Side-chain changes in an antibody Fv against a DZANK-type domain-containing protein

The target was a DZANK-type domain-containing protein with this sequence: MEDHCVACGEVIPEGRQVCPICNREYEGVPALSRTDNETLICPECGTAQALDDALRGSDMPEEEKQAYKAGILKVIYK

Its site was largely helical and lay in the C-terminal half of the chain. The binder was an antibody Fv, which started as: VH: QVQLVQSGAEVKKPGASVKVSCKASGYPFEYSITHWVRQAPGQGLEWMGYIIDLIDYASYHQNFKDRVTMTRDTSISTAYMELSRLRSDDTAVYYCARSEVLPGDGGAKYIWGQGTTVTVSS VL: DIVMSQSPSSLSASVGDRVTITCKSSQSLFSSSNGENYLAWYQQKPGKSPKLLIYWADTRASGVPDRFSGSGSGTDFTLTISSLQPEDFATYYCQQFYRGRTFGQGTKLEIK

Here is the predicted structure of the unmutated complex.
């Protein structure tokens, strides 16, 4: 059975996947790193990058941005 | 302080689609998670999924995964739920509900919209 | 998908009675990372949206009377109303919020 990356259209590699950002083993469709548009990273790190991008222009204090990001990640990836 | 106002009642035929809107006012922070929950007449509550407005991240219950789309327009503080290929058993009141992401109740407390009645009949 | 089963489906009781409602999940709702069970209890009256009673399985929400208490861990949970009042006749739902959300089918509490 083949899985495809929705964002890039490529077949997901079989075998062990380890995220180069967090060094954790993960399953499922990799995310594409927003920092270089090339490196495959785990979904959680991908979502963390999306949150960083979305919060970059906000006047919210940095501590509140980090608390919000942590809260969202806990909702999605317990 | 926060209010969620939903679009009005809909009458649809089987096979059609419906799109329900949910506008937030009073506290339209991007930090909320918008859930959609329905309740058929005389039945219990059925969670359909949620969307995280800030990053356009949606998660759907498997029973709706192939028929529901949840979107948002942050410029008008409005979330949308669209259910396609309607059947008579989709007749229900559809609620939007917002939970806060910040620490505390873990997202268990909701602020509810008033509900939107969708009737599917031939 | 986490399935939630409530018992009983309906219950008749008198003012002053103690009642218990049970809820069983198909998977553990306990998180070792924060030590909490991701289980909530809601009260719903006809024509109204649900009201939160209990979260984290045993924490009473603000403004909820002391006669409501929750207990349990893992997969087995209980809502107890120690002395029923007239305003307590309603339908009660448990909800898991560990992964997605799932409501139990509800327990209708009626006056005898």
């Amino acid at each position: 059975m083949e899985d495809h990356c929705v964002a890039c259209g490529e077949v997901i590699p079989e075998g062990r996947q380890v995220c180069p950002i967090c060094n954790r083993e993960y399953e499922g469709v990799p995310a594409l790193s927003r920092t270089d548009n090339e490196t495959l990273i785990c979904p959680e790190c991908g979502t963390a990058q999306a949150l960083d991008d979305a919060l970059r222009g906000s006047d919210m204090p940095e501590e509140e941005k980090q608390a919000y990001k942590a809260g969202i990640l806990k909702v999605i990836y317990k | 302080q926060v209010q969620l106002v939903q679009s009005g009642a809909e009458v649809k035929k089987p096979g059609a689609s419906v799109k329900v809107s949910c506008k937030a006012s009073g506290y339209p922070f991007e930090y909320s998670i918008t859930h959609w929950v329905r309740q058929a007449p005389g039945q219990g509550l059925e969670w359909m999924g949620y969307i995280i407005d800030l990053i356009d991240y949606a998660s759907y219950h498997q029973n709706f995964k192939d028929r529901v789309t949840m979107t948002r327009d942050t410029s008008i503080s409005t979330a949308y739920m669209e259910l396609s290929r309607l059947r008579s058993d989709d007749t229900a009141v559809y609620y939007c509900a917002r939970s806060e992401v910040l620490p505390g109740d873990g997202g268990a407390k909701y602020i509810w919209g008033q509900g939107t009645t969708v009737t599917v009949s031939s | 998908d986490i399935v939630m089963s409530q018992s009983p489906s309906s219950l008749s009781a008198s003012v002053g009675d103690r009642v218990t409602i049970t809820c069983k999940s198909s998977q553990s709702l306990f998180s070792s990372s924060n030590g909490e069970n991701y289980l909530a209890w809601y009260q719903q009256k006809p024509g109204k949206s649900p009201k939160l009673l209990i979260y984290w399985a045993d924490t009473r929400a603000s403004g909820v009377p002391d006669r409501f208490s929750g207990s349990g861990s893992g997969t087995d949970f209980t809502l107890t109303i120690s002395s029923l009042q007239p305003e307590d006749f309603a339908t009660y739902y448990c909800q898991q919020f560990y992964r997605g959300r799932t409501f139990g089918q509800g327990t209708k509490l009626e006056i005898k």

Residues are numbered sequentially along each chain, and the binder's are marked VH or VL. All structures were computed, and every verdict on binding came from a prediction rather than a measurement. Each variant was made from, and compared with, the best design so far, called the working design.

1. VH Y31Q put glutamine in place of a CDR-H1 tyrosine that lay against target Met60 and Tyr68. Predicted binding was severely impaired, and the change was dropped. The variant could not be placed reliably on the target, so no contacts were available to explain the loss.

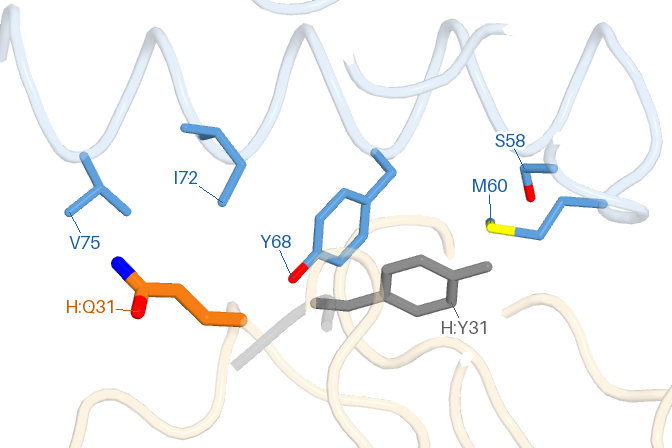
VH Y31Q is shown with target Ser58, Met60, Tyr68, Ile72 and Val75, with the old side chain gray, the new one orange and target residues blue. Throughout, dashed lines are the polar contacts of just the one model drawn; the text follows the consensus of the predictions, so the two can differ.

2. VH Y31V replaced the same tyrosine, beside target Met60 and Tyr68, with a small, branched valine. The Fv was predicted to hold the target far less firmly, and its position was again uncertain. Hydrophobic character alone seemed insufficient here, and tyrosine stayed.

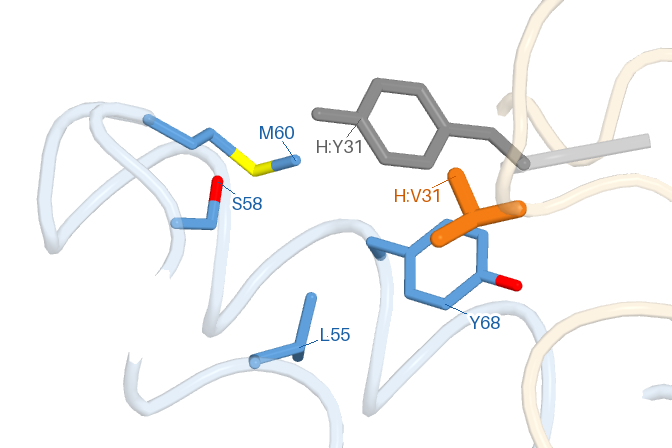
VH Y31V is overlaid on the earlier pose, near target Leu55, Ser58, Met60 and Tyr68.

3. VH I55D placed aspartate where a CDR-H2 isoleucine touched target Ala50 and Leu51. Introduced into the working design, it produced a large loss in computed binding and was discarded. No dependable pose emerged, but a carboxylate would probably be costly against these nonpolar residues, which cannot replace the water it sheds.

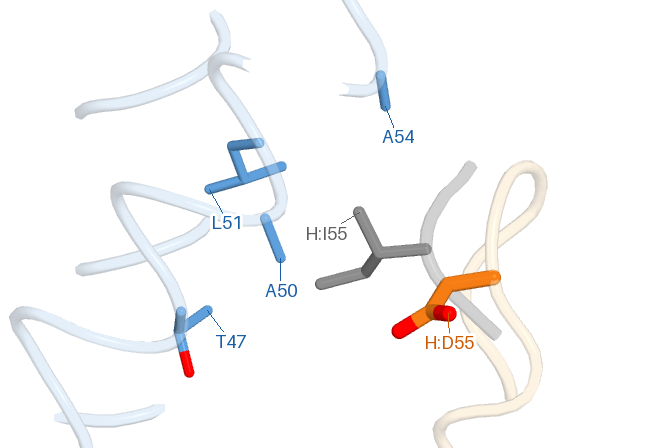
VH I55D is overlaid on the earlier pose, near target Thr47, Ala50, Leu51 and Ala54.

4. VH L54V shortened a CDR-H2 leucine nestled among target Ala54, Leu55 and Tyr68. The modelled interface bound far worse, so leucine remained. Valine may have fitted this hydrophobic patch poorly, although the structure was too uncertain to confirm that.

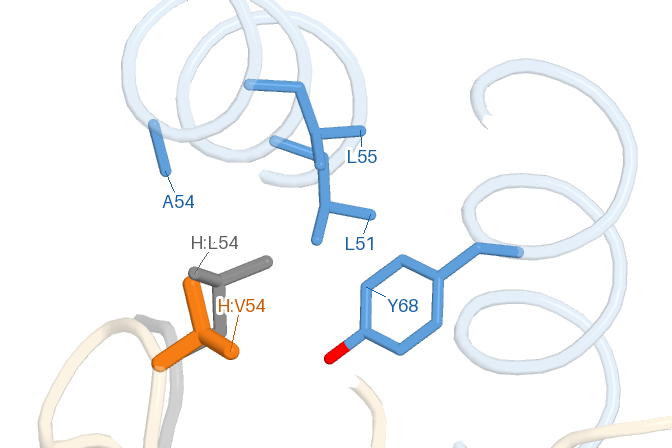
VH L54V is overlaid on the earlier pose, near target Leu51, Ala54, Leu55 and Tyr68.

5. VL N34D converted a CDR-L1 asparagine with no consistent target contact into aspartate. Predicted binding was greatly improved, and this variant became the working design. The aspartate formed a salt bridge with target Lys74, while VL Ser31 gained a hydrogen bond to target Lys78. Asparagine and aspartate are almost the same shape, so the gain probably came from placing negative charge near the lysines.

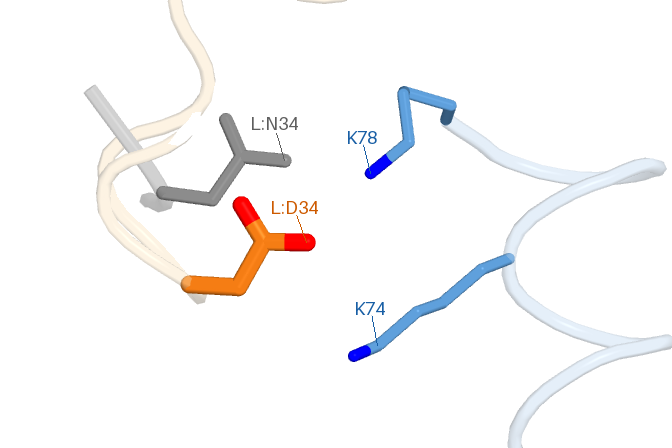
VL N34D is shown with target Lys74 and Lys78.

6. VH Y31F removed the hydroxyl from a tyrosine that now touched target Leu55, Met60 and Tyr68 and hydrogen-bonded to target Ser58. The Fv was expected to hold the target less firmly, and the change was set aside. Phenylalanine kept the Met60 and Tyr68 contacts but lost the other two. A new backbone hydrogen bond between VH Glu30 and target Tyr68 apparently did not compensate.

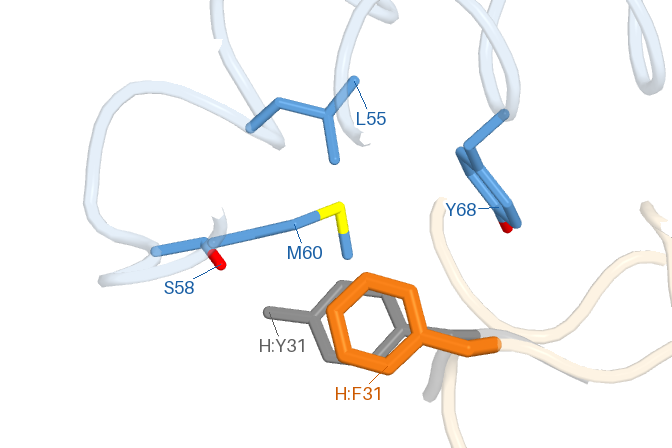
VH Y31F is shown with target Leu55, Ser58, Met60 and Tyr68.

7. VL Y98Q substituted glutamine for a CDR-L3 tyrosine resting against target Lys78. It produced a loss in predicted binding and was not kept. Glutamine only grazed the lysine, and VL Ser31 and VL Tyr38 both lost their hydrogen bonds to it. The broad ring may have steadied this flexible residue for its other partners.

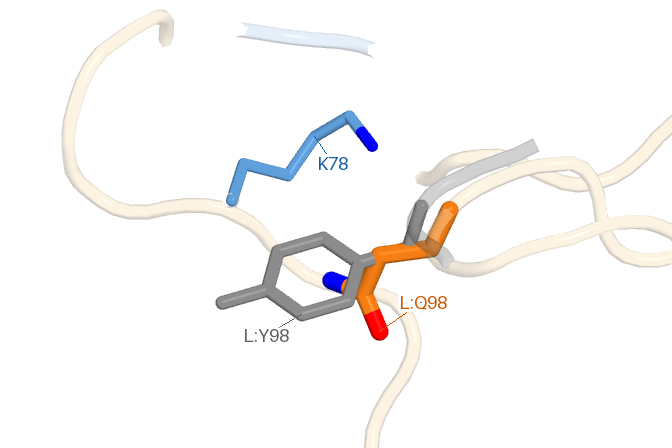
VL Y98Q is shown with target Lys78.

8. VH L54I exchanged the leucine against target Ala54, Leu55 and Tyr68 for its isomer. The modelled interface bound worse, and leucine was retained. Isoleucine kept those neighbors and added target Leu51, but VL Ser31 lost its hydrogen bond to target Lys78. Like valine, isoleucine branches close to the backbone, suggesting that shape mattered here as well as hydrophobicity.

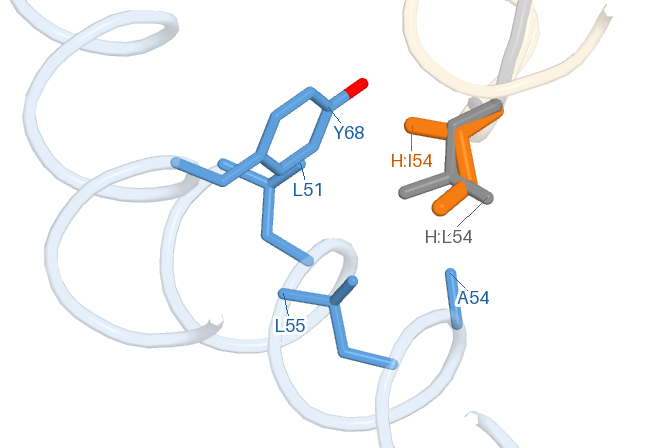
VH L54I is shown with target Leu51, Ala54, Leu55 and Tyr68.

9. VH D53P introduced proline at a CDR-H2 aspartate that made no lasting contact with the target. Computed binding was improved, and the change joined VL N34D in the working design. Proline made no regular contact either, but VH Tyr31 gained a backbone hydrogen bond to target Tyr68. The benefit was probably indirect: proline restricts the backbone and may have helped position the hydrophobic residues on either side.

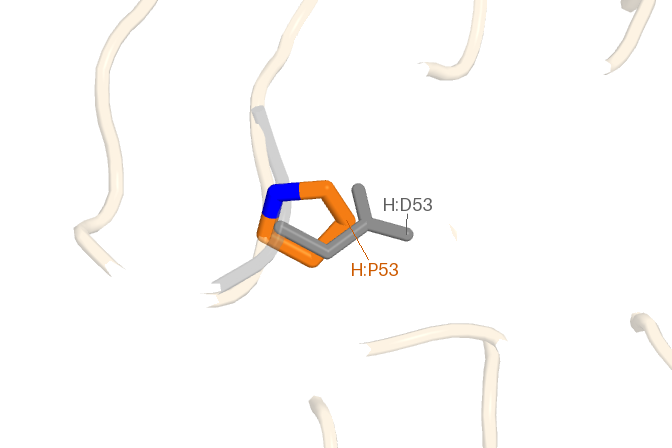
VH D53P is shown with no target residue close enough to draw.

10. VL Y38W enlarged a CDR-L1 tyrosine that hydrogen-bonded to target Lys74 and Lys78 and also leaned on the latter. The Fv was predicted to hold the target about as firmly, so the working design stood. Tryptophan still lay against Lys78, but both hydrogen bonds disappeared, as did the one from VL Ser31. Those bonds may have been worth little, or the larger ring may have offset them.

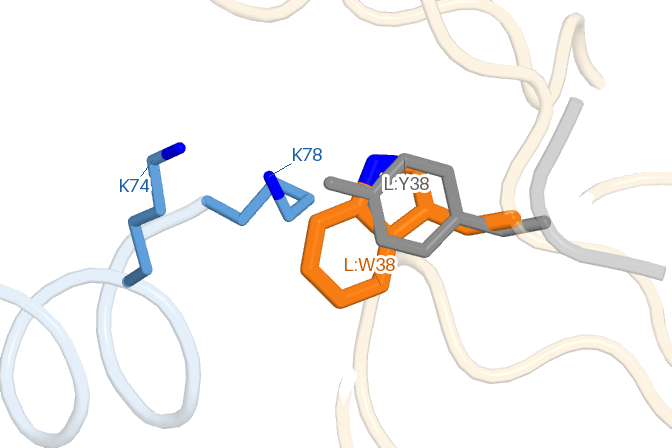
VL Y38W is shown with target Lys74 and Lys78.

11. VH Y31T put threonine in place of the tyrosine that touched target Leu55, Met60 and Tyr68 and shared a backbone hydrogen bond with the last. It produced essentially no net change in predicted binding and was not adopted. Threonine kept only the contact and backbone bond with Tyr68, so the ring was dispensable in this setting. That bond may have made the position more tolerant, but the earlier replacements were made in different working designs, leaving the effects of side chain and background unresolved.

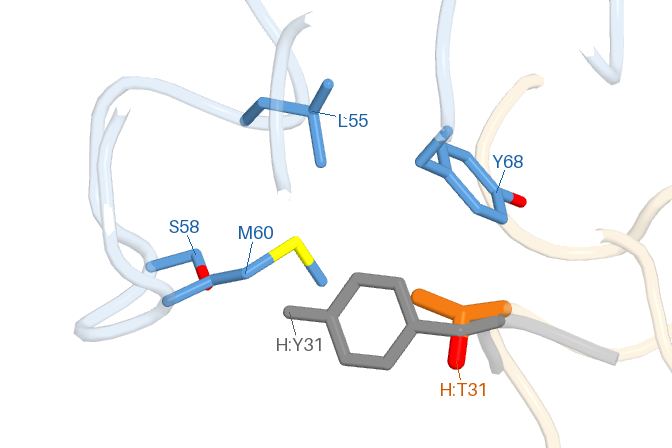
VH Y31T is shown with target Leu55, Ser58, Met60 and Tyr68.

12. VH I55D was tried in the updated working design, where the isoleucine still met target Ala50 and Leu51. The modelled interface bound far worse, and isoleucine stayed. Aspartate lost both contacts and merely brushed target Thr47, while VL Ser31 lost its bond to target Lys78. Gains elsewhere apparently could not offset a charge at this nonpolar patch.

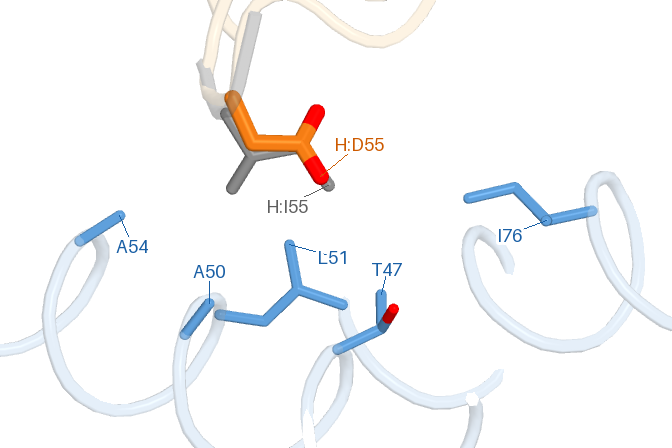
VH I55D is shown with target Thr47, Ala50, Leu51, Ala54 and Ile76.

13. VL D34E lengthened by one carbon the acidic side chain paired with target Lys74. Predicted binding was roughly preserved, and aspartate was kept. Glutamate lay along Lys74 and formed salt bridges with both it and target Lys78. However, VH Tyr31 lost contact with target Leu55, and VL Tyr38 lost its bond to Lys74. These shifts may have cancelled, or the shared negative charge may have mattered more than reach.

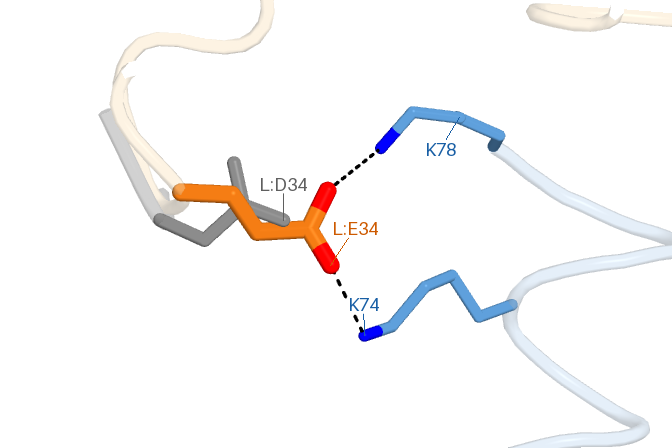
VL D34E is shown with target Lys74 and Lys78.

14. VH Y50Q swapped a CDR-H2 tyrosine touching target Val75 for glutamine. The Fv was expected to hold the target about as firmly, and the change was not carried forward. Glutamine hardly reached Val75, suggesting that the ring had contributed little, perhaps because VH Ile33 also covered that residue.

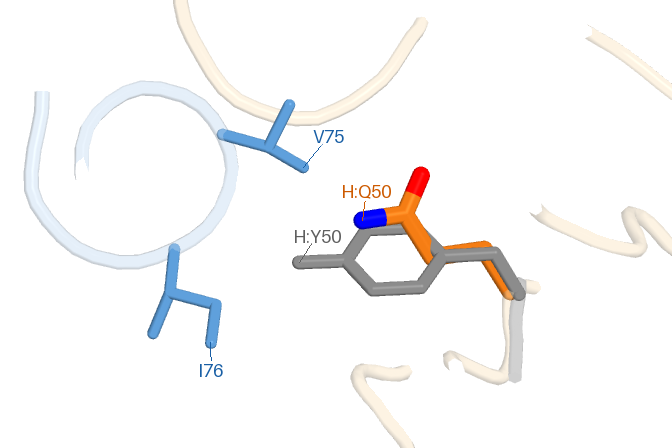
VH Y50Q is shown with target Val75 and Ile76.

15. VL Y38D placed aspartate where tyrosine hydrogen-bonded to target Lys74 and Lys78 and rested against the latter. It produced no appreciable change in computed binding, so tyrosine remained. Aspartate formed a salt bridge with Lys78, which may have balanced the loss of the tyrosine's contacts and of the VL Ser31 bond to that lysine.

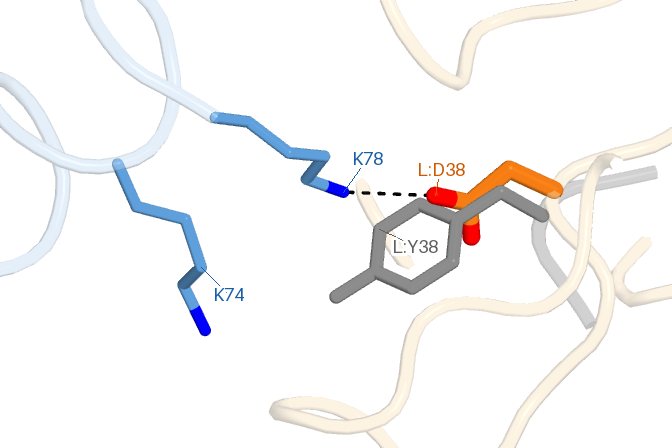
VL Y38D is shown with target Lys74 and Lys78.

16. VH L54F brought an aromatic ring to the leucine's place among target Ala54, Leu55 and Tyr68. The modelled interface bound worse, and the change was dropped. Phenylalanine touched all three and target Leu51, but VH Tyr31 lost contact with target Leu55, and VL Tyr38 lost its bond to target Lys78. As with valine and isoleucine, the likely cause was a poorer fit than leucine's.

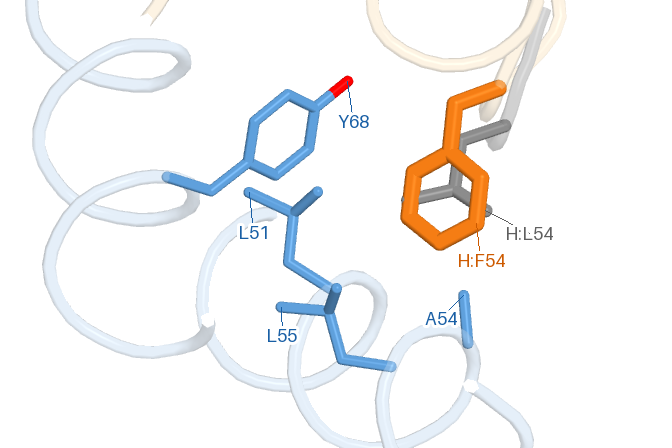
VH L54F is shown with target Leu51, Ala54, Leu55 and Tyr68.

The best design overall carried VL N34D/VH D53P and was predicted to bind far better than the start. Its sequence was: VH: QVQLVQSGAEVKKPGASVKVSCKASGYPFEYSITHWVRQAPGQGLEWMGYIIPLIDYASYHQNFKDRVTMTRDTSISTAYMELSRLRSDDTAVYYCARSEVLPGDGGAKYIWGQGTTVTVSS VL: DIVMSQSPSSLSASVGDRVTITCKSSQSLFSSSDGENYLAWYQQKPGKSPKLLIYWADTRASGVPDRFSGSGSGTDFTLTISSLQPEDFATYYCQQFYRGRTFGQGTKLEIK

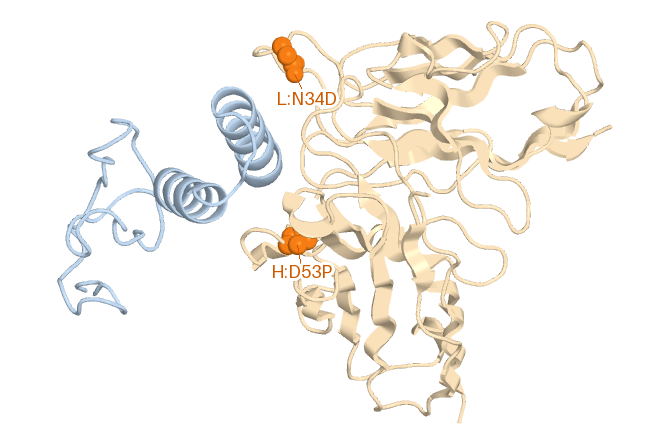
The final complex is shown with the target pale blue, the Fv pale orange and the side chains changed by VL N34D/VH D53P as orange spheres.

For this target, the predictions favored a binder that covered the nonpolar helical surface with VH and met the lysines with VL. In CDR-H2, they preferred VH Leu54 against target Ala54, Leu55 and Tyr68, and VH Ile55 against target Ala50 and Leu51, with VH Pro53 probably helping indirectly. They also favored an acid at VL position 34, either aspartate or glutamate, for target Lys74, and the ring of VL Tyr98 against target Lys78.

Predicted binding tolerated tryptophan or aspartate at VL position 38 and glutamine at VH position 50. VH position 31 called for more caution: threonine matched tyrosine in the final background, whereas glutamine, valine and phenylalanine fell short in earlier ones. The predictions argued against aspartate at VH position 55, glutamine at VL position 98, and shortening, rebranching or enlarging VH Leu54, even when the replacement touched more of the target.